Editing an antibody Fv against flagellar assembly factor FliW

The target is flagellar assembly factor FliW from Ignavibacteria: MSDIKEIKFNLIKVTTEQFAALDIPTEDQKIVFNSSFKFGLSFEEKRIGVFTNFSYLTDKMPFLLLESGCHFTIEEDYWDKISNKETKSALLPKGFVSHLLMLSVGTARGILHAKTENTPYNEFIIPLINVTEAVKADIELSDNREIK

The starting Fv, with heavy (H:) and light (L:) chains each numbered sequentially, is: VH: EVQLQQSGPELVQPGASVKISCKTSGYPFDKLTIHWVKQSHGKSLEWIGGIGTYFGEASYKQSFKDKATLTVDKSSSTAYMELNSLTSEDSAVYYCATSNLRYWGQGTLVTVSA VL: DILLTQSPAILSVSPGERVSFSCRASQSIKMHLHWFQQRINGSPRLLIEYIKRSLSGIPSRFSGSGSGTDFTLTINSVESEDIADYYCQQSRRRPYTFGSGTKLEIK

Predicted starting complex, target first:
Amino acid sequence: MSDIKEIKFNLIKVTTEQFAALDIPTEDQKIVFNSSFKFGLSFEEKRIGVFTNFSYLTDKMPFLLLESGCHFTIEEDYWDKISNKETKSALLPKGFVSHLLMLSVGTARGILHAKTENTPYNEFIIPLINVTEAVKADIELSDNREIK
Amino acid sequence: EVQLQQSGPELVQPGASVKISCKTSGYPFDKLTIHWVKQSHGKSLEWIGGIGTYFGEASYKQSFKDKATLTVDKSSSTAYMELNSLTSEDSAVYYCATSNLRYWGQGTLVTVSA
Amino acid sequence: DILLTQSPAILSVSPGERVSFSCRASQSIKMHLHWFQQRINGSPRLLIEYIKRSLSGIPSRFSGSGSGTDFTLTINSVESEDIADYYCQQSRRRPYTFGSGTKLEIK
């Protein structure tokens, strides 16, 4: 184990999958924040996609929506440890998934800021997300599942 | 390429009702508010109300609460405004518009005459 | 209701001139002020939202400024296609309201 390299992945692409800024609520409307996360795998490209979906809603309808994706390549040594060529799948340890998710949430927060600059929507900040509660187990991904 | 297509002109008698349609395309209908705006000849624009397409909840300017009824039909991606008890003061062009008044229909002329 | 007062009612300018439209609110509307263009026989068209944010496809000669209660739409160099009525609109409080409009004429 004396020759193990440190770096196991790289962020290579950032995407905006959806953005919408709709009628902003009045002061008397109750605001609800929702979040969801999806992971995708491109087995042939050794890529993992992390998609974060954030929405702000009133009791009447959604008014601010962002889904963004962070796309990572996996270094060959680490890929060999987590992948199964027969099933075209990868088993991601929960600690690794949590790390990718934390990076992806931070990226989404920056995208939302840029998309809403010079509007009243700029006051809506994606809150800190408890990634330990969001990712409780190792995740197995199969090829072409870049959504969820 | 969001588009709003309104129903055609209406010539109606005083006391009657009219129902104007606004069909949307090019955007998910269930993520819109549809606003309705009145423009009398030679006058400015007046907001009537708006309806959220997801729950069908409407809000109205107070002066229109007894005049206008807003509804939506999700299956056809269409919003409706019904105007009741028409008088000559209701003669105007009526527009529908999406959230933030971003995209507008072509307008529907309503003429109330004896 | 929030009253929006537009002045003047008519602006008559030569092609290439700089023109400014004034909108004054009866109370603070913070940044919730929007500008619309309406050509003859056309529907209103949103030009600028939230004081100064131009919509995609709006010519760069259009700009907005102001804050609170006093707002300005500016056309840097007027073109013949800019002949229209211009309205300000507020979305700070319901009911949403529009100004009375300013008519732009080209000499």

All structures and binding outcomes here are computer predictions, not measurements.

The first variant carries H:K31Y. Should this edit be adopted, the target is predicted to be held more weakly. In the starting design, H:Lys31 of CDR-H1 rests against target Leu65. The tyrosine variant cannot be placed reliably on FliW, so its contacts offer no explanation.

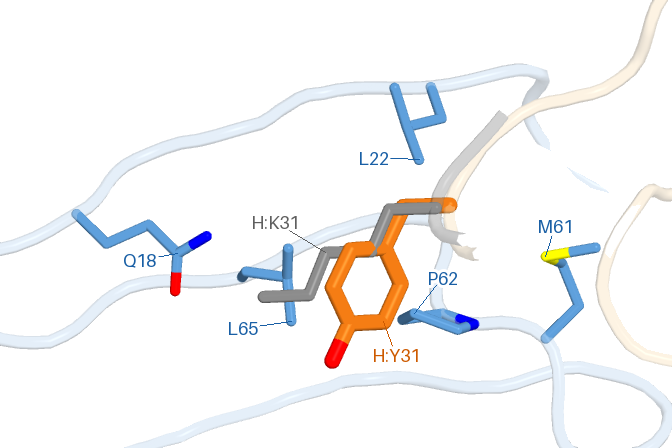
H:K31Y is shown near target Pro62 and Leu65, with the old side chain gray, the new one orange and target residues blue. Each close-up shows one of several predicted models, with close polar atoms joined by dashes; the text follows the consensus of the predictions, so the two can differ.

The H:S99L variant is modelled to associate far less readily than the current lead, still the starting design. H:Ser99 in CDR-H3 lies against target Leu22. No dependable structure emerges with leucine, which may be too bulky for the space.

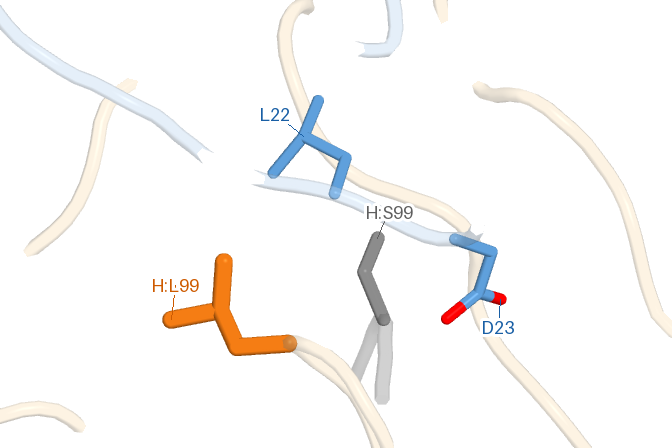
H:S99L is shown beside target Leu22 and Asp23.

The L:R53M variant's predicted affinity seems about the same as the current lead's. L:Arg53 in CDR-L2 hydrogen bonds to the backbone of target Lys115 and touches Thr119, whereas methionine lies against target Asn118. The new contact may offset those lost, and the edit is not kept.

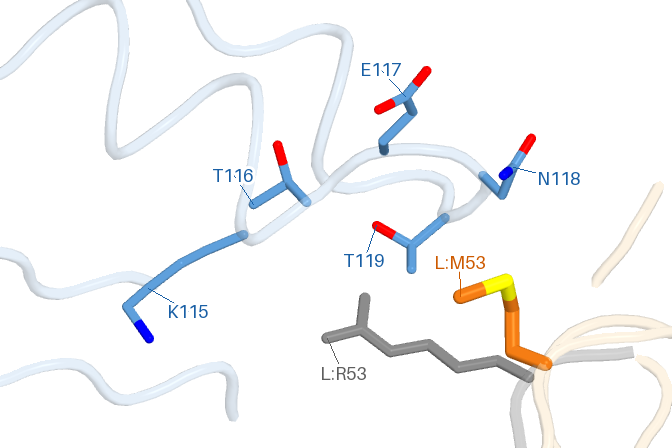
L:R53M is shown along target residues Lys115 to Thr119.

Should H:S99G be adopted, the expected hold on the target is far weaker. Glycine removes the side chain beside target Leu22, and the binding arrangement becomes uncertain. Since both enlarging and removing it are costly, serine's small size and hydroxyl may help shape the loop.

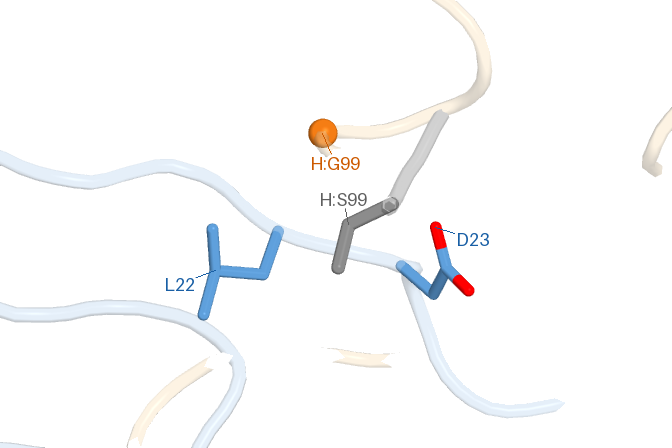
H:S99G is shown with target Leu22 and Asp23.

With H:N100D, the Fv is predicted to associate far less readily than the current lead. H:Asn100 in CDR-H3 touches target Leu22 and hydrogen bonds to Tyr121, to the Ala21 backbone and, through its own backbone, to Asp23. The variant has no trustworthy placement. Aspartate lacks the amide's hydrogen bond donor, and its charge plausibly repels target Asp23.

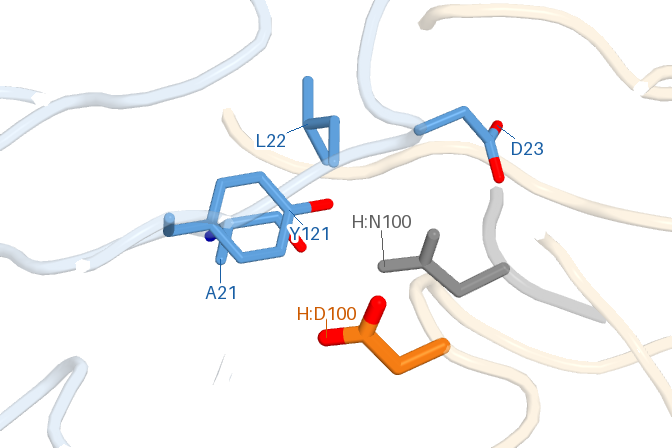
H:N100D is shown among target Ala21, Leu22, Asp23 and Tyr121.

For H:G52M, computed affinity appears lower than the current lead's. H:Gly52 in CDR-H2 only grazes target Met61. Methionine might seem able to extend that contact, but it yields no reliable complex, perhaps because the loop needs glycine's compactness or flexibility.

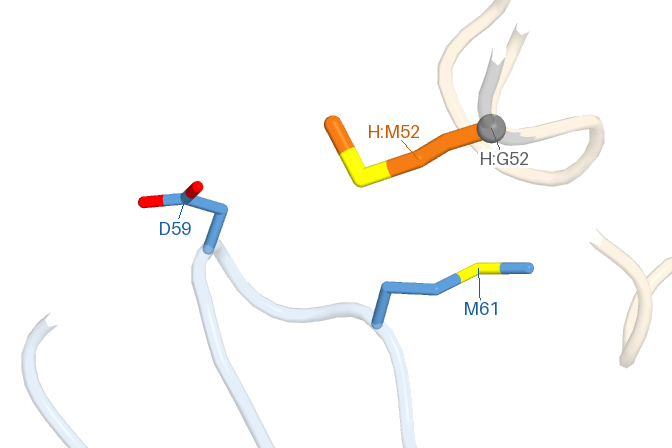
H:G52M is shown near target Asp59 and Met61.

If L:R53Y is adopted, the target is predicted to be held far more weakly. Arginine reaches target Lys115 and Thr119, while tyrosine leaves the docking unresolved. Because methionine is tolerated, the likelier problem is the rigid ring rather than the lost charge.

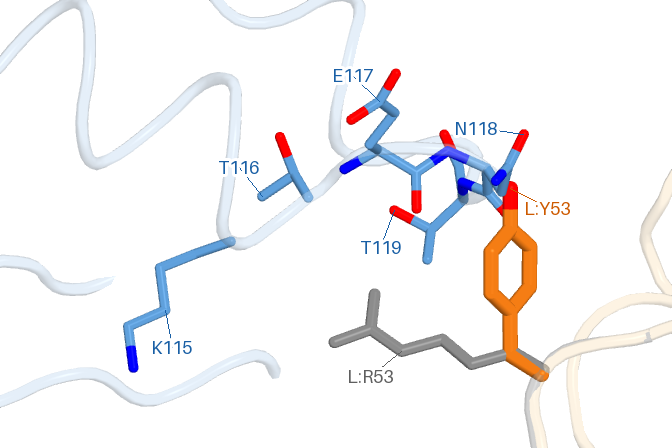
L:R53Y is overlaid on the earlier design's pose, beside target residues Lys115 to Thr119.

The H:L32N variant is expected to associate about as readily as the current lead. H:Leu32 in CDR-H1 merely brushes target Met61, and asparagine makes similarly faint contact with target Leu22 and Met61. The position appears peripheral, and leucine stays.

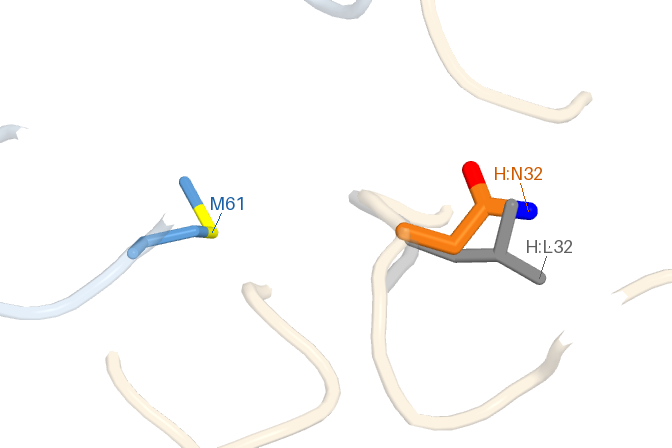
H:L32N is shown near target Met61.

The H:N100Y variant's modelled affinity is far lower than the current lead's. No credible complex shows what replaces asparagine's hydrogen bonds to target Ala21, Asp23 and Tyr121. With both a similarly sized acid and a large ring disfavored, the site seems to need a compact, neutral amide.

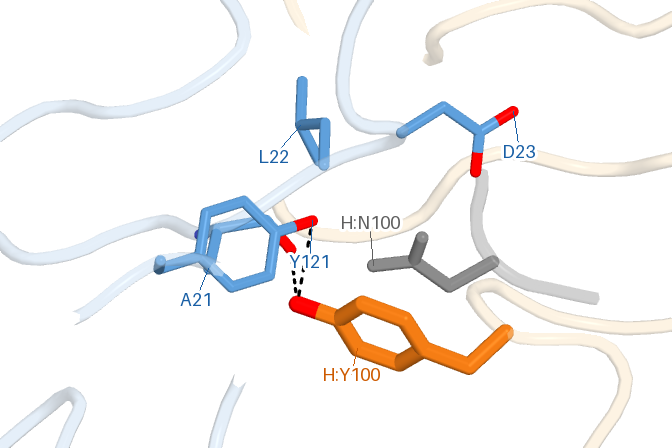
H:N100Y is shown among target Ala21, Leu22, Asp23 and Tyr121.

Should H:Y54R be adopted, the target is predicted to be held more tightly. H:Tyr54 in CDR-H2 has no consistent partner, but arginine hydrogen bonds to the backbone of target Lys60 and lies along Met61 and Pro62. H:Lys31 also gains contact with target Pro62. Arginine probably suits this stretch because its long stem can pack while its tip donates a hydrogen bond. This variant becomes the current lead.

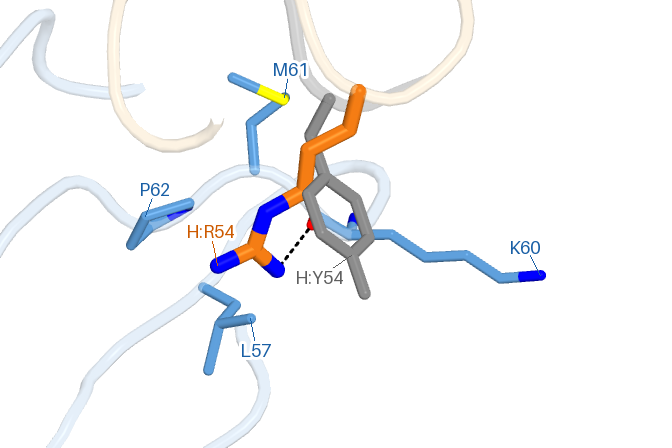
H:Y54R is shown with target Leu57, Lys60, Met61 and Pro62.

Made on this new background, the H:K31Y variant is modelled to associate more readily than the current lead. Tyrosine meets target Pro62 and Leu65, just as lysine now does, but its ring may cover these nonpolar side chains better. The same edit is unfavorable without H:Arg54, which suggests that the arginine settles this region in a way the ring can use. Both edits are carried forward.

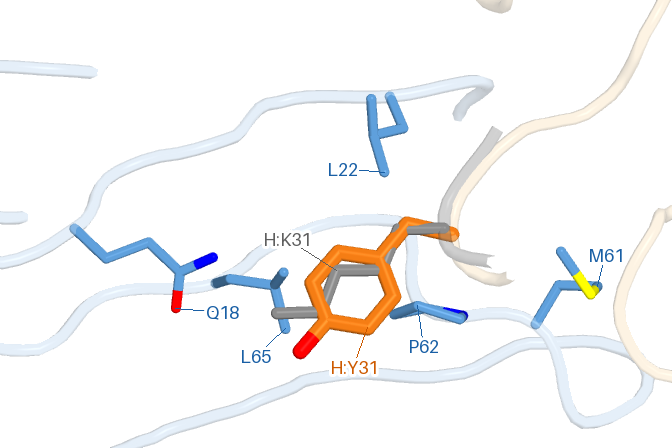
H:K31Y is shown near target Met61, Pro62 and Leu65.

With H:T33W, predicted affinity seems lower than the current lead's. H:Thr33 in CDR-H1 by now only skims target Asp23. Tryptophan presses against target Asp23 and Met61, but the hydrogen bond between L:Tyr50 and target Tyr121 disappears. The large ring may crowd the aspartate or shift the target, so threonine stays.

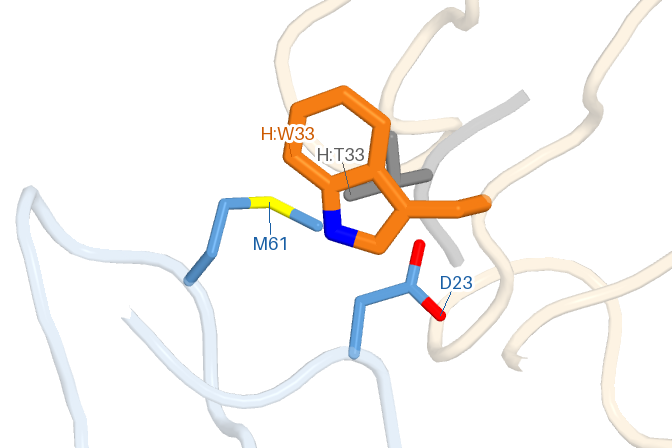
H:T33W is shown beside target Asp23 and Met61.

If L:Y50F is adopted, the computed hold on the target is tighter. L:Tyr50 in CDR-L2 contacts target Thr119, Pro120 and Tyr121, hydrogen bonding to the last. Phenylalanine gives up that bond and the Thr119 contact, keeps Pro120 and Tyr121, and reaches target Ile24. This largely nonpolar patch apparently prefers a ring without a hydroxyl.

The heavy chain adjusts too, which may contribute. H:Tyr27 takes over packing against target Leu22 from H:Ser99 and H:Asn100. The H:Ser99 backbone gains a hydrogen bond to target Asp23, and H:Asn100 bonds to the target backbone at Leu22 instead of Ala21. The edit joins the current lead.

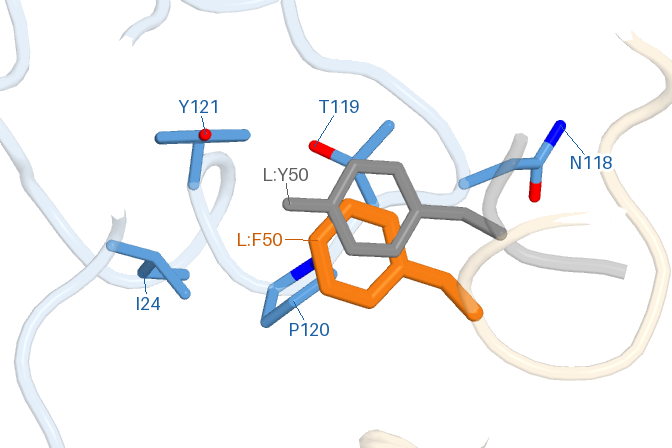
L:Y50F is shown with target Ile24, Thr119, Pro120 and Tyr121.

The L:M31K variant is predicted to associate less readily than the current lead. L:Met31 in CDR-L1 covers target Thr119 and Pro120, whereas lysine finds no lasting contact. L:Lys30 gains a salt bridge to target Glu27, while L:Arg93 stops packing against that residue. The new charge pair seemingly cannot repay the lost packing, and methionine stays.

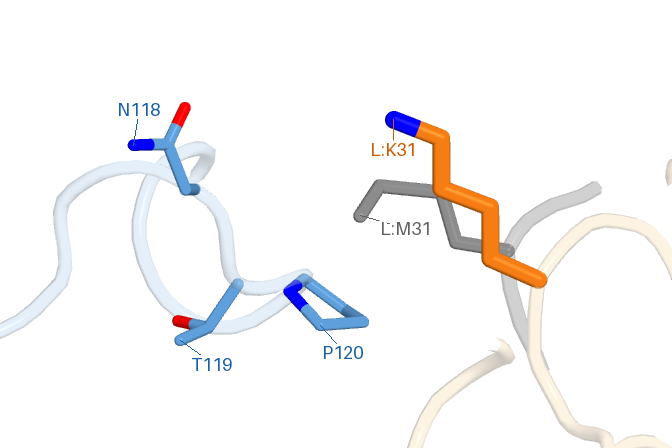
L:M31K is shown near target Asn118, Thr119 and Pro120.

The best design combines H:Y54R, H:K31Y and L:Y50F. Its predicted binding is far better than the starting design's, with moderate confidence in the modelled interface. Its sequence is: VH: EVQLQQSGPELVQPGASVKISCKTSGYPFDYLTIHWVKQSHGKSLEWIGGIGTRFGEASYKQSFKDKATLTVDKSSSTAYMELNSLTSEDSAVYYCATSNLRYWGQGTLVTVSA VL: DILLTQSPAILSVSPGERVSFSCRASQSIKMHLHWFQQRINGSPRLLIEFIKRSLSGIPSRFSGSGSGTDFTLTINSVESEDIADYYCQQSRRRPYTFGSGTKLEIK

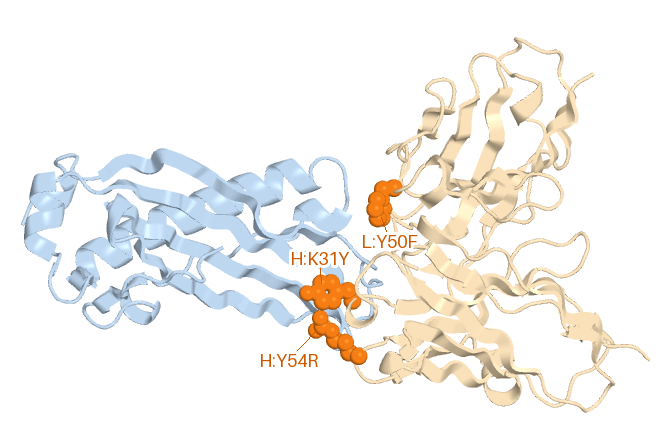
The whole final complex is shown with the target pale blue, the binder pale orange and the side chains that differ from the start as orange spheres.

The predictions favor a binder that meets the target's Ala21 to Ile24 segment with hydrogen bonds, supplied by H:His35, H:Ser99, H:Asn100 and H:Arg102. Small, polar serine and neutral asparagine are strongly preferred at H:99 and H:100. Around this center they favor packing: a long arginine at H:54 along target Met61 and Pro62, an accompanying tyrosine at H:31 over target Pro62 and Leu65, and nonpolar L:Phe50 and L:Met31 around target Pro120. In CDR-L3, L:Arg92 and L:Arg93 pair with target Glu27 and L:Arg94 with target Asp59, although no variant tests them.

The predictions argue against bulky replacements at H:33, H:52, H:99 and H:100, glycine at H:99, an acid at H:100, an aromatic ring at L:53 and lysine at L:31. They also favor judging each side chain with its neighbors, since tyrosine at H:31 helps only once H:Arg54 is in place.